The target is Transcription regulator PadR N-terminal domain-containing protein, from the Terrabacteria group.

Target sequence: MAARDAVSDLIRGNIDAIILCTLSGGDSYGYEILKDIAQTSRGEYEMKEPSLYTSLKRLETQNYVESYWGNETQGARRKYYRITSAGKDELNEATQRWSNVKVIIDRLLKQDGGAQ

Starting minibinder sequence: HLSAAEKAEKLAQYREHLAVLRAAADGGLAPLIAKIEEFRDKSPGFYRIARAVINNFEAGGGPFTAKDVVDIIEDVLDFIEYNPDEAESLLRDN

In silico complex, binder last:
């Protein structure tokens, strides 16, 4: 089992927050979201399409994200996603939860060089 | 490498498979999952997509419907249609 699989397992619980963070930088569509995540992680995490769309559906159901069709002038239109104000609030809370958990885990693993 | 024609043909096949899944979804999640398993050997690429969607919903822990599953599979197929070079691995059987 490759180290990349272990990284994906640890990231899985944070997929929704990662997508919200990407969308907080501007409305986006599937390919662009995947590309931004791969670039931000410097290629160390590549989200798969089924994971992306399942998360987007979950976020829409929770009213954290909404979708609309773009106004492309050639070919089929792209489906765009945007973060809602409720989604921004959830992103802030998720970021806070991650910061708190990281502090706790660092302390338990004796890596405590940061604030607490 | 798949040619543009081969990608289009494979995608058309996947959309036919999706129509079969939508019909099964009318019966709910259990008959949908059973129908997905029938694709494991005859269309492994499509099976991997459908299985990944199920697995991602199950990992999320919240409720989901058969309609949710087939709608997300369709979103993945739409991604393939509009991004064929980037999505080629989704069309391969291996």
């Amino acid at each position: 089992m490759a180290a990349r699989d272990a990284v994906s397992d640890l990231i899985r619980g944070n997929i929704d927050a990662i997508i919200l963070c990407t969308l907080s930088g501007g409305d986006s569509y599937g390919y662009e979201i995947l590309k931004d995540i791969a670039q931000t992680s410097r290629g160390e995490y590549e989200m798969k399409e089924p994971s992306l769309y399942t998360s987007l559906k979950r976020l829409e159901t929770q009213n954290y994200v909404e979708s609309y069709w773009g106004n492309e002038t050639q070919g089929a239109r792209r489906k765009y996603y945007r973060i809602t104000s409720a989604g921004k609030d959830e992103l802030n809370e998720a970021t806070q939860r991650w910061s708190n958990v990281k502090v706790i885990i660092d302390r338990l693993l004796k890596q405590d060089g940061g604030a607490q | 490498h798949l040619s543009a024609a081969e990608k289009a043909e494979k995608l058309a096949q996947y959309r036919e498979h999706l129509a079969v899944l939508r019909a099964a979804a009318d019966g709910g999640l259990a008959p949908l999952i059973a129908k997905i398993e029938e694709f494991r050997d005859k269309s492994p690429g499509f099976y991997r997509i459908a299985r990944a969607v199920i697995n991602n919903f199950e990992a999320g822990g919240g409720p989901f419907t058969a309609k949710d599953v087939v709608d997300i599979i369709e979103d993945v197929l739409d991604f393939i249609e509009y991004n064929p070079d980037e999505a080629e691995s989704l069309l391969r059987d291996n």

Every structure and binding outcome described here is a computational prediction, not a measurement.

What happens when the first step makes the replacement Y82F in the binder's fourth helix?

Predicted affinity falls, and the starting design remains the reference, the best design so far and the basis for the next step. Binder Y82 rests against target A76, whereas the phenylalanine variant cannot be placed on the target with confidence. Only a hydroxyl is removed, which suggests that a polar tip matters here, although the tyrosine's contacts do not show why.

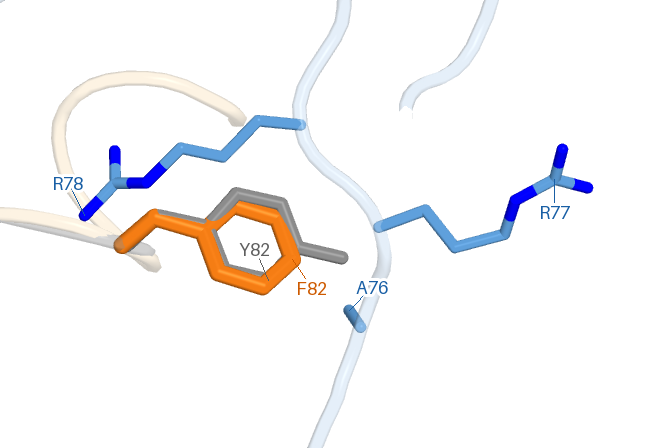
Y82F is overlaid on the earlier design's pose near target A76, R77 and R78, with the old side chain in gray, the new one in orange and target residues in blue. Dashes in these pictures mark polar contacts in a single prediction; the text follows the consensus of the predictions, so the two can differ.

How does E86D, in the loop after the binder's fourth helix, compare?

It is predicted to strengthen binding and becomes the reference. Binder E86 lies against target Y31, and D86 keeps that contact while adding a hydrogen bond to it. Aspartate carries the same charge on a shorter arm, which probably positions the carboxylate better for the tyrosine.

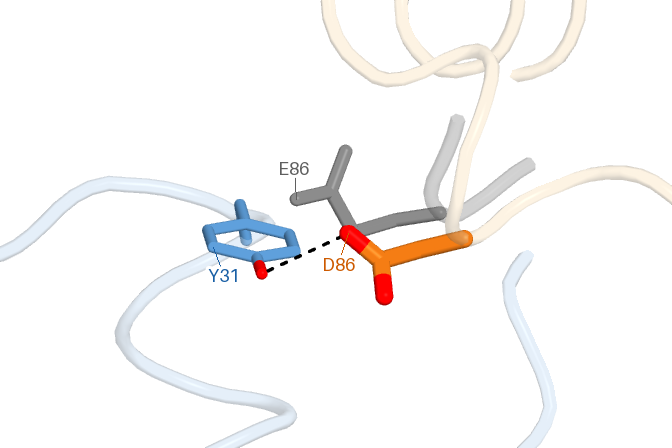
E86D is shown with target Y31.

What does I72E do in the binder's fourth helix?

It is predicted to be severely damaging, so the reference stands. Binder I72 nestles against target Y53 and K57, but with glutamate no reliable arrangement of the complex emerges. An aromatic ring and the hydrocarbon stem of a lysine suit a nonpolar neighbor, and partly burying a charge there is likely to be costly.

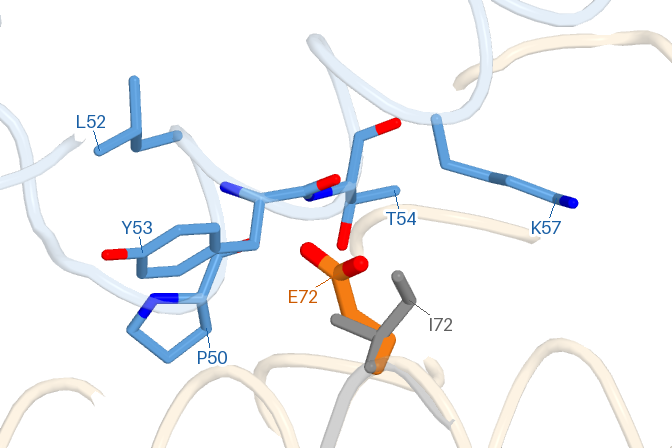
I72E is overlaid on the earlier design's pose among target P50, L52, Y53, T54 and K57.

And F79N, farther along the same helix?

This variant underperforms in silico and is set aside. The ring of binder F79 spans target Y31, L34, E49 and Y53. Asparagine forms hydrogen bonds to target E49 and Y53 but stays packed only against Y53. Elsewhere, binder N56 gains a hydrogen bond to the backbone of target P50, and binder Y82 meets target R78. These gains apparently cannot repay the loss of broad aromatic packing.

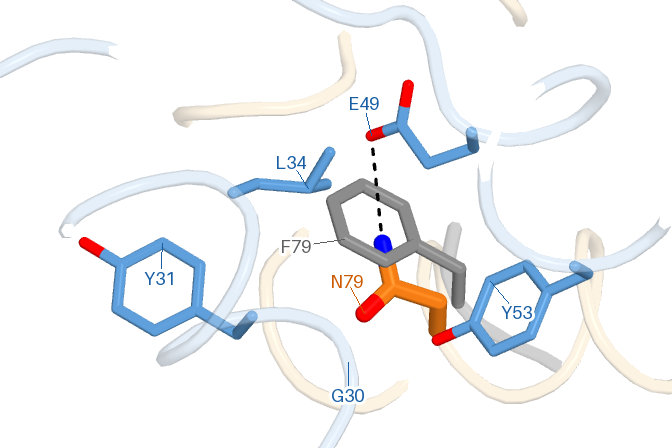
F79N is shown with target G30, Y31, L34, E49 and Y53.

Does I33E, in the binder's second helix, make a difference?

Predicted affinity is essentially unchanged, and the reference keeps I33. Neither isoleucine nor glutamate makes a lasting contact with the target from here, which probably explains why so large a change in chemistry has so little effect.

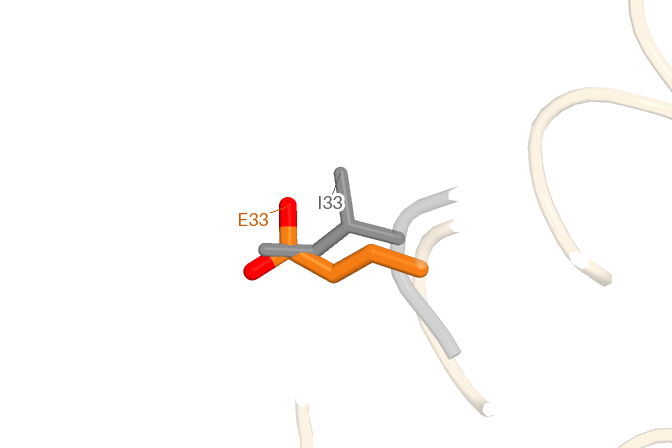
I33E is shown with no target residue close enough to be drawn.

How does the binder respond to A52K in its third helix?

Predicted affinity falls steeply, and alanine stays. Binder A52 sits against target P50, while the lysine variant has no trustworthy modelled fit. A spot suited to a methyl group beside a proline ring probably cannot accommodate a long, charged side chain.

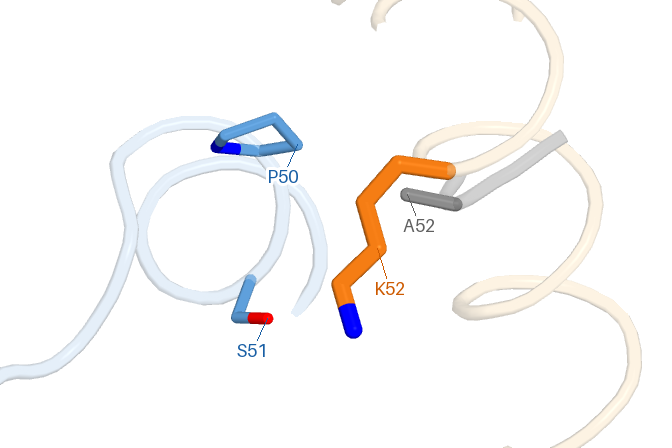
A52K is shown with target P50 and S51.

What comes of S89H in the binder's fifth helix?

It outperforms the reference in silico by a wide margin and takes its place. Binder S89 has no consistent partner on the target, whereas H89 forms a hydrogen bond to target E49. Histidine's longer reach seems to bridge a gap that serine cannot, outweighing the packing that binder V76 loses against the same glutamate.

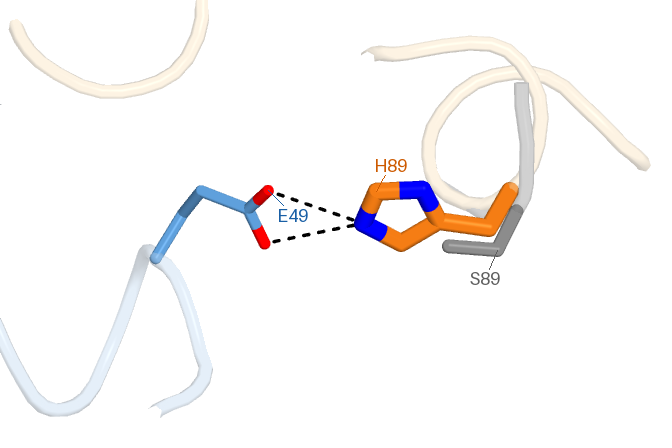
S89H is shown with target E49.

Where does N56M, in the binder's third helix, lead?

The calculation strongly disfavors it, and it is dropped. Binder N56 forms a hydrogen bond to target S51 and fits against both S51 and T54. With methionine, the binder's placement becomes uncertain. These small, hydroxyl-bearing target residues plausibly need a compact polar partner, and methionine is longer and lacks the amide.

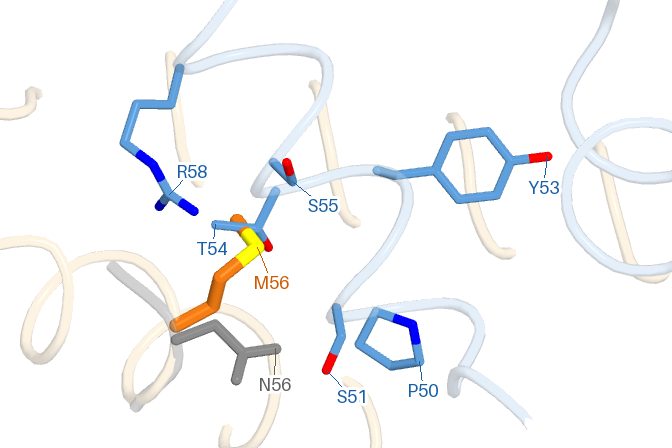
N56M is overlaid on the earlier design's pose near target P50, S51, Y53, T54, S55 and R58.

What about Y82Q, back in the binder's fourth helix?

This replacement is predicted to be advantageous and joins the reference. Glutamine preserves the tyrosine's contact with target A76 and adds a hydrogen bond to the backbone of R77 in the same target loop. Together with Y82F, this suggests that a polar group able to reach the loop is worth more here than an aromatic ring.

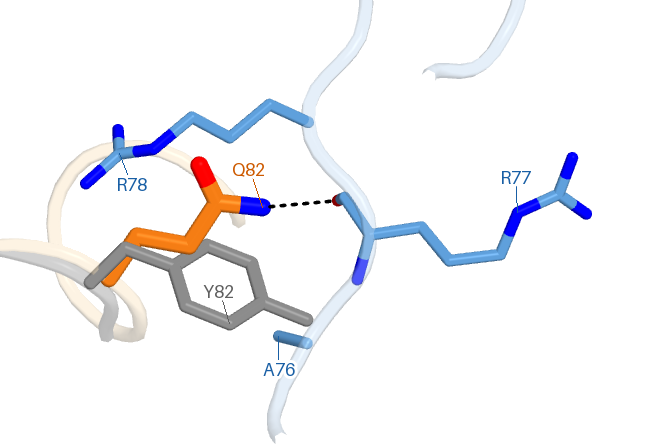
Y82Q is shown with target A76, R77 and R78.

How does the binder fare with I72V?

Predicted affinity rises, making this variant the reference. Valine touches target Y53, T54 and K57, just as isoleucine does before this step, and neighboring binder D71 gains a salt bridge to target K57. Trimming one carbon may let the surrounding side chains settle into that charge pair while keeping the position nonpolar.

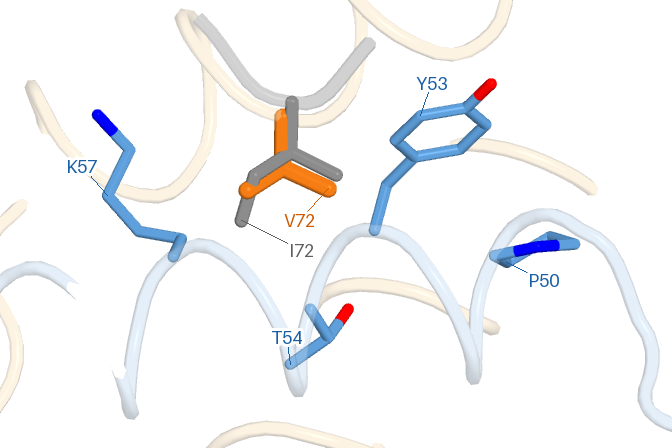
I72V is shown with target P50, Y53, T54 and K57.

What is the effect of V53I in the binder's third helix?

It is predicted to be tolerated, with no clear gain, so the reference keeps valine. Binder V53 only grazes target P50 and T54. Isoleucine makes fuller contact with P50, but binder N56 loses the hydrogen bond it has by now to that proline's backbone. The two effects may cancel.

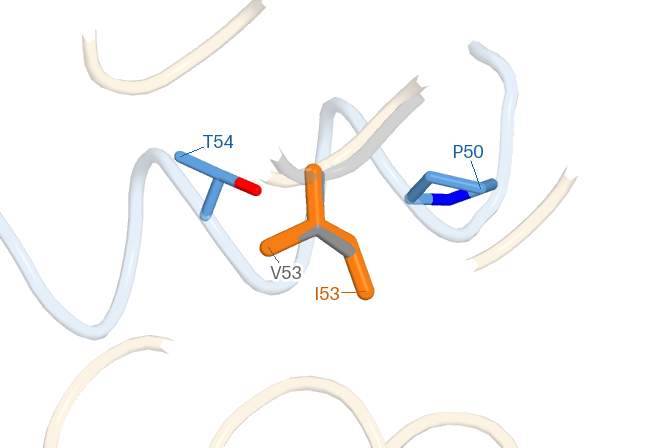
V53I is shown with target P50 and T54.

Does D75N, in the binder's fourth helix, change the picture?

Predicted affinity holds steady, and the replacement is not carried forward. Binder D75 leans on target Y53 and forms a salt bridge with target K79. Asparagine, similar in shape but neutral, retains only the tyrosine contact. The salt bridge therefore seems to add little, as is common for charge pairs that compete with water.

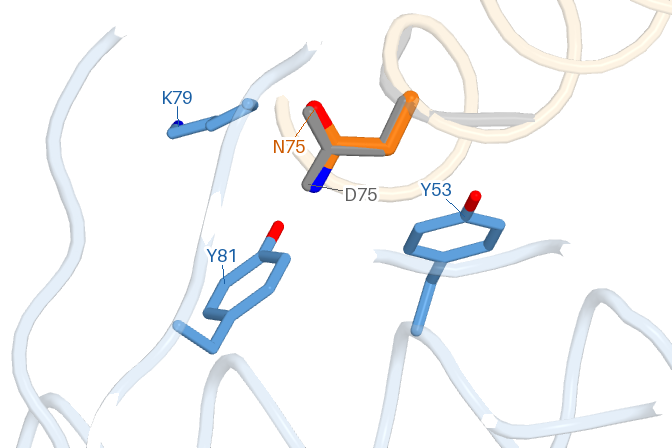
D75N is shown with target Y53, K79 and Y81.

What follows from D68H, earlier in that helix?

The calculation neither favors nor disfavors it, leaving the reference as it is. Aspartate and histidine both lie against target K57, although binder D71 loses its salt bridge to that lysine in the variant. Position 68 appears to allow some variety, and the bridge may be dispensable, so it need not be the whole reason for the gain with I72V.

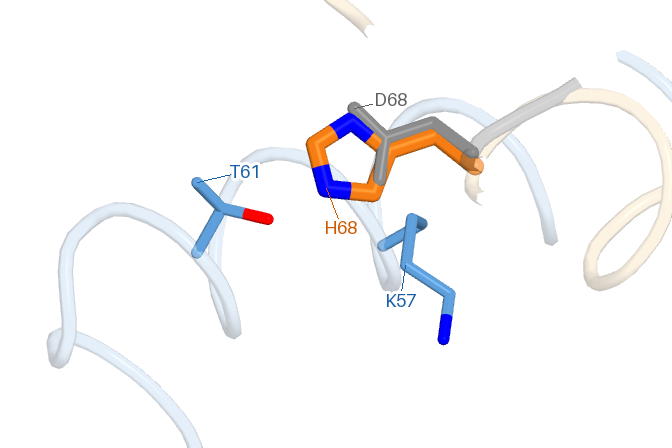
D68H is shown with target K57 and T61.

How does V76I, also in the binder's fourth helix, turn out?

It performs on a par with the reference in silico and is not kept. Binder V76 just brushes target E49, P50 and Y53, while isoleucine presses more fully on P50 and Y53. As with V53I, the added bulk comes with the loss of the hydrogen bond from binder N56 to the backbone of target P50, which may offset the extra packing.

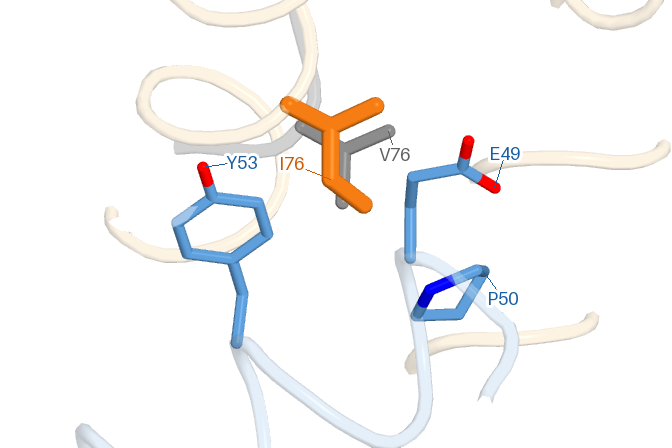
V76I is shown with target E49, P50 and Y53.

What if the binder takes V72Q?

This step is predicted to weaken binding greatly, and valine is retained. Binder V72 is tucked against target Y53, T54 and K57, whereas the glutamine variant yields no dependable model of the complex. Since neutral glutamine and charged glutamate both do badly, charge alone is an unlikely explanation. The site seems to prefer a compact, branched, nonpolar side chain to a longer polar one.

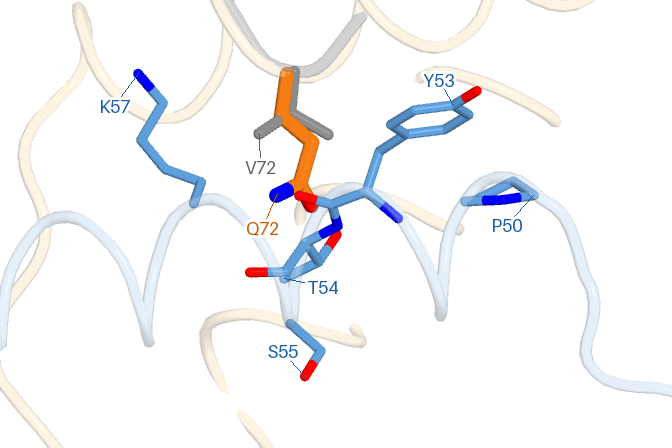
V72Q is overlaid on the earlier design's pose among target P50, Y53, T54, S55 and K57.

And D71S, at the neighboring binder position?

Predicted affinity stays about level, so the reference keeps aspartate. The salt bridge from binder D71 to target K57 gives way to a hydrogen bond from serine to the same lysine. A neutral polar partner appears to serve about as well as a charged one.

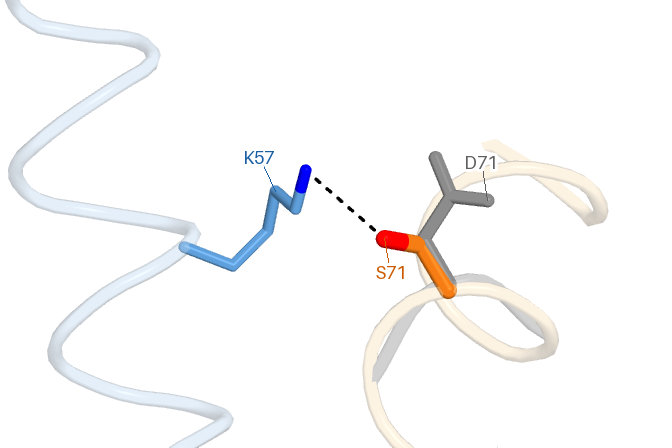
D71S is shown with target K57.

What does the calculation make of V76G in the binder?

It is heavily disfavored, and the reference is unchanged. Valine's light contacts with target E49, P50 and Y53 shrink to a faint touch on Y53, and binder N56 loses its hydrogen bond to the backbone of target P50. These contacts hardly explain so large a drop, since V76I loses the same bond without penalty. Glycine may instead loosen the fourth helix or leave a cavity beside the interface.

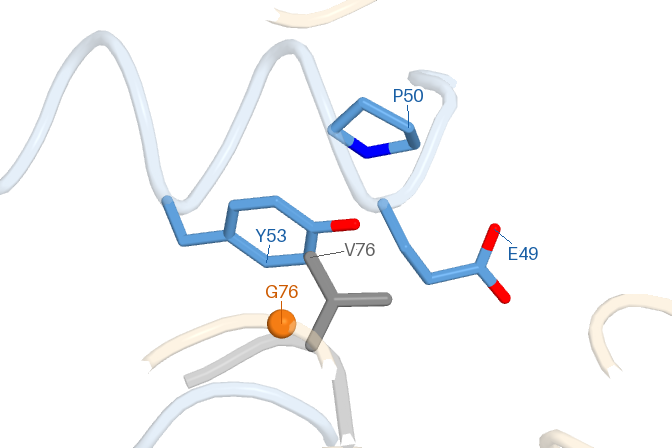
V76G is shown with target E49, P50 and Y53.

Which design comes out best overall?

The binder carrying I72V+Y82Q+E86D+S89H far outperforms the starting design in silico, and its interface is predicted with confidence.

Final sequence: HLSAAEKAEKLAQYREHLAVLRAAADGGLAPLIAKIEEFRDKSPGFYRIARAVINNFEAGGGPFTAKDVVDVIEDVLDFIEQNPDDAEHLLRDN

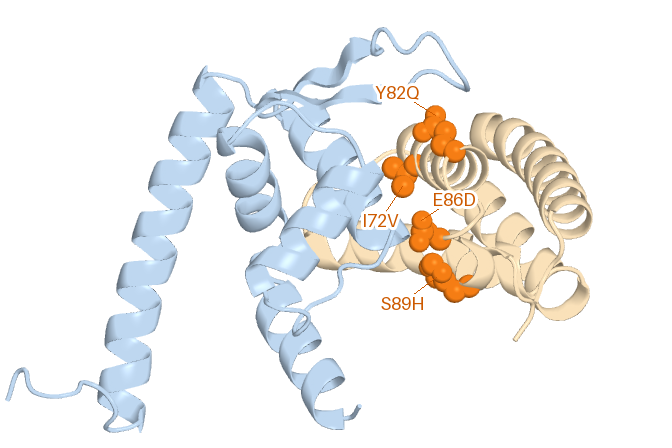
The whole final complex is shown with the target in pale blue, the binder in pale orange and the side chains of I72V+Y82Q+E86D+S89H as orange spheres.

What does this target want from a binder?

The predictions favor a nonpolar center on the binder's fourth helix. That means an aromatic ring at position 79 to cover target Y31, L34, E49 and Y53, and a small branched side chain at 72, with valine the best of those tried, against target Y53, T54 and K57. Valine or isoleucine suits binder position 76. On the third helix, they favor a small residue such as alanine at 52 beside target P50, and asparagine at 56 to hydrogen bond with target S51 and the backbone of P50.

Around that center, the calculations reward polar side chains of suitable reach: binder Q82 for the backbone of target R77, binder D86 for target Y31 and, with the largest predicted gain, binder H89 for target E49. Binder F57, N83 and L90 also touch the target in the model, but their preferences are untested. The negative charges at binder positions 68, 71 and 75 can each be given up singly with little predicted effect, and slightly more bulk at 53 or 76 brings no clear benefit.

The binder changes that the predictions advise against most strongly are a long polar or charged side chain at 72, lysine at 52, methionine at 56 and glycine at 76. They also disfavor removing the polar tip at 82, and exchanging the ring at 79 for a small amide, even one that makes new hydrogen bonds.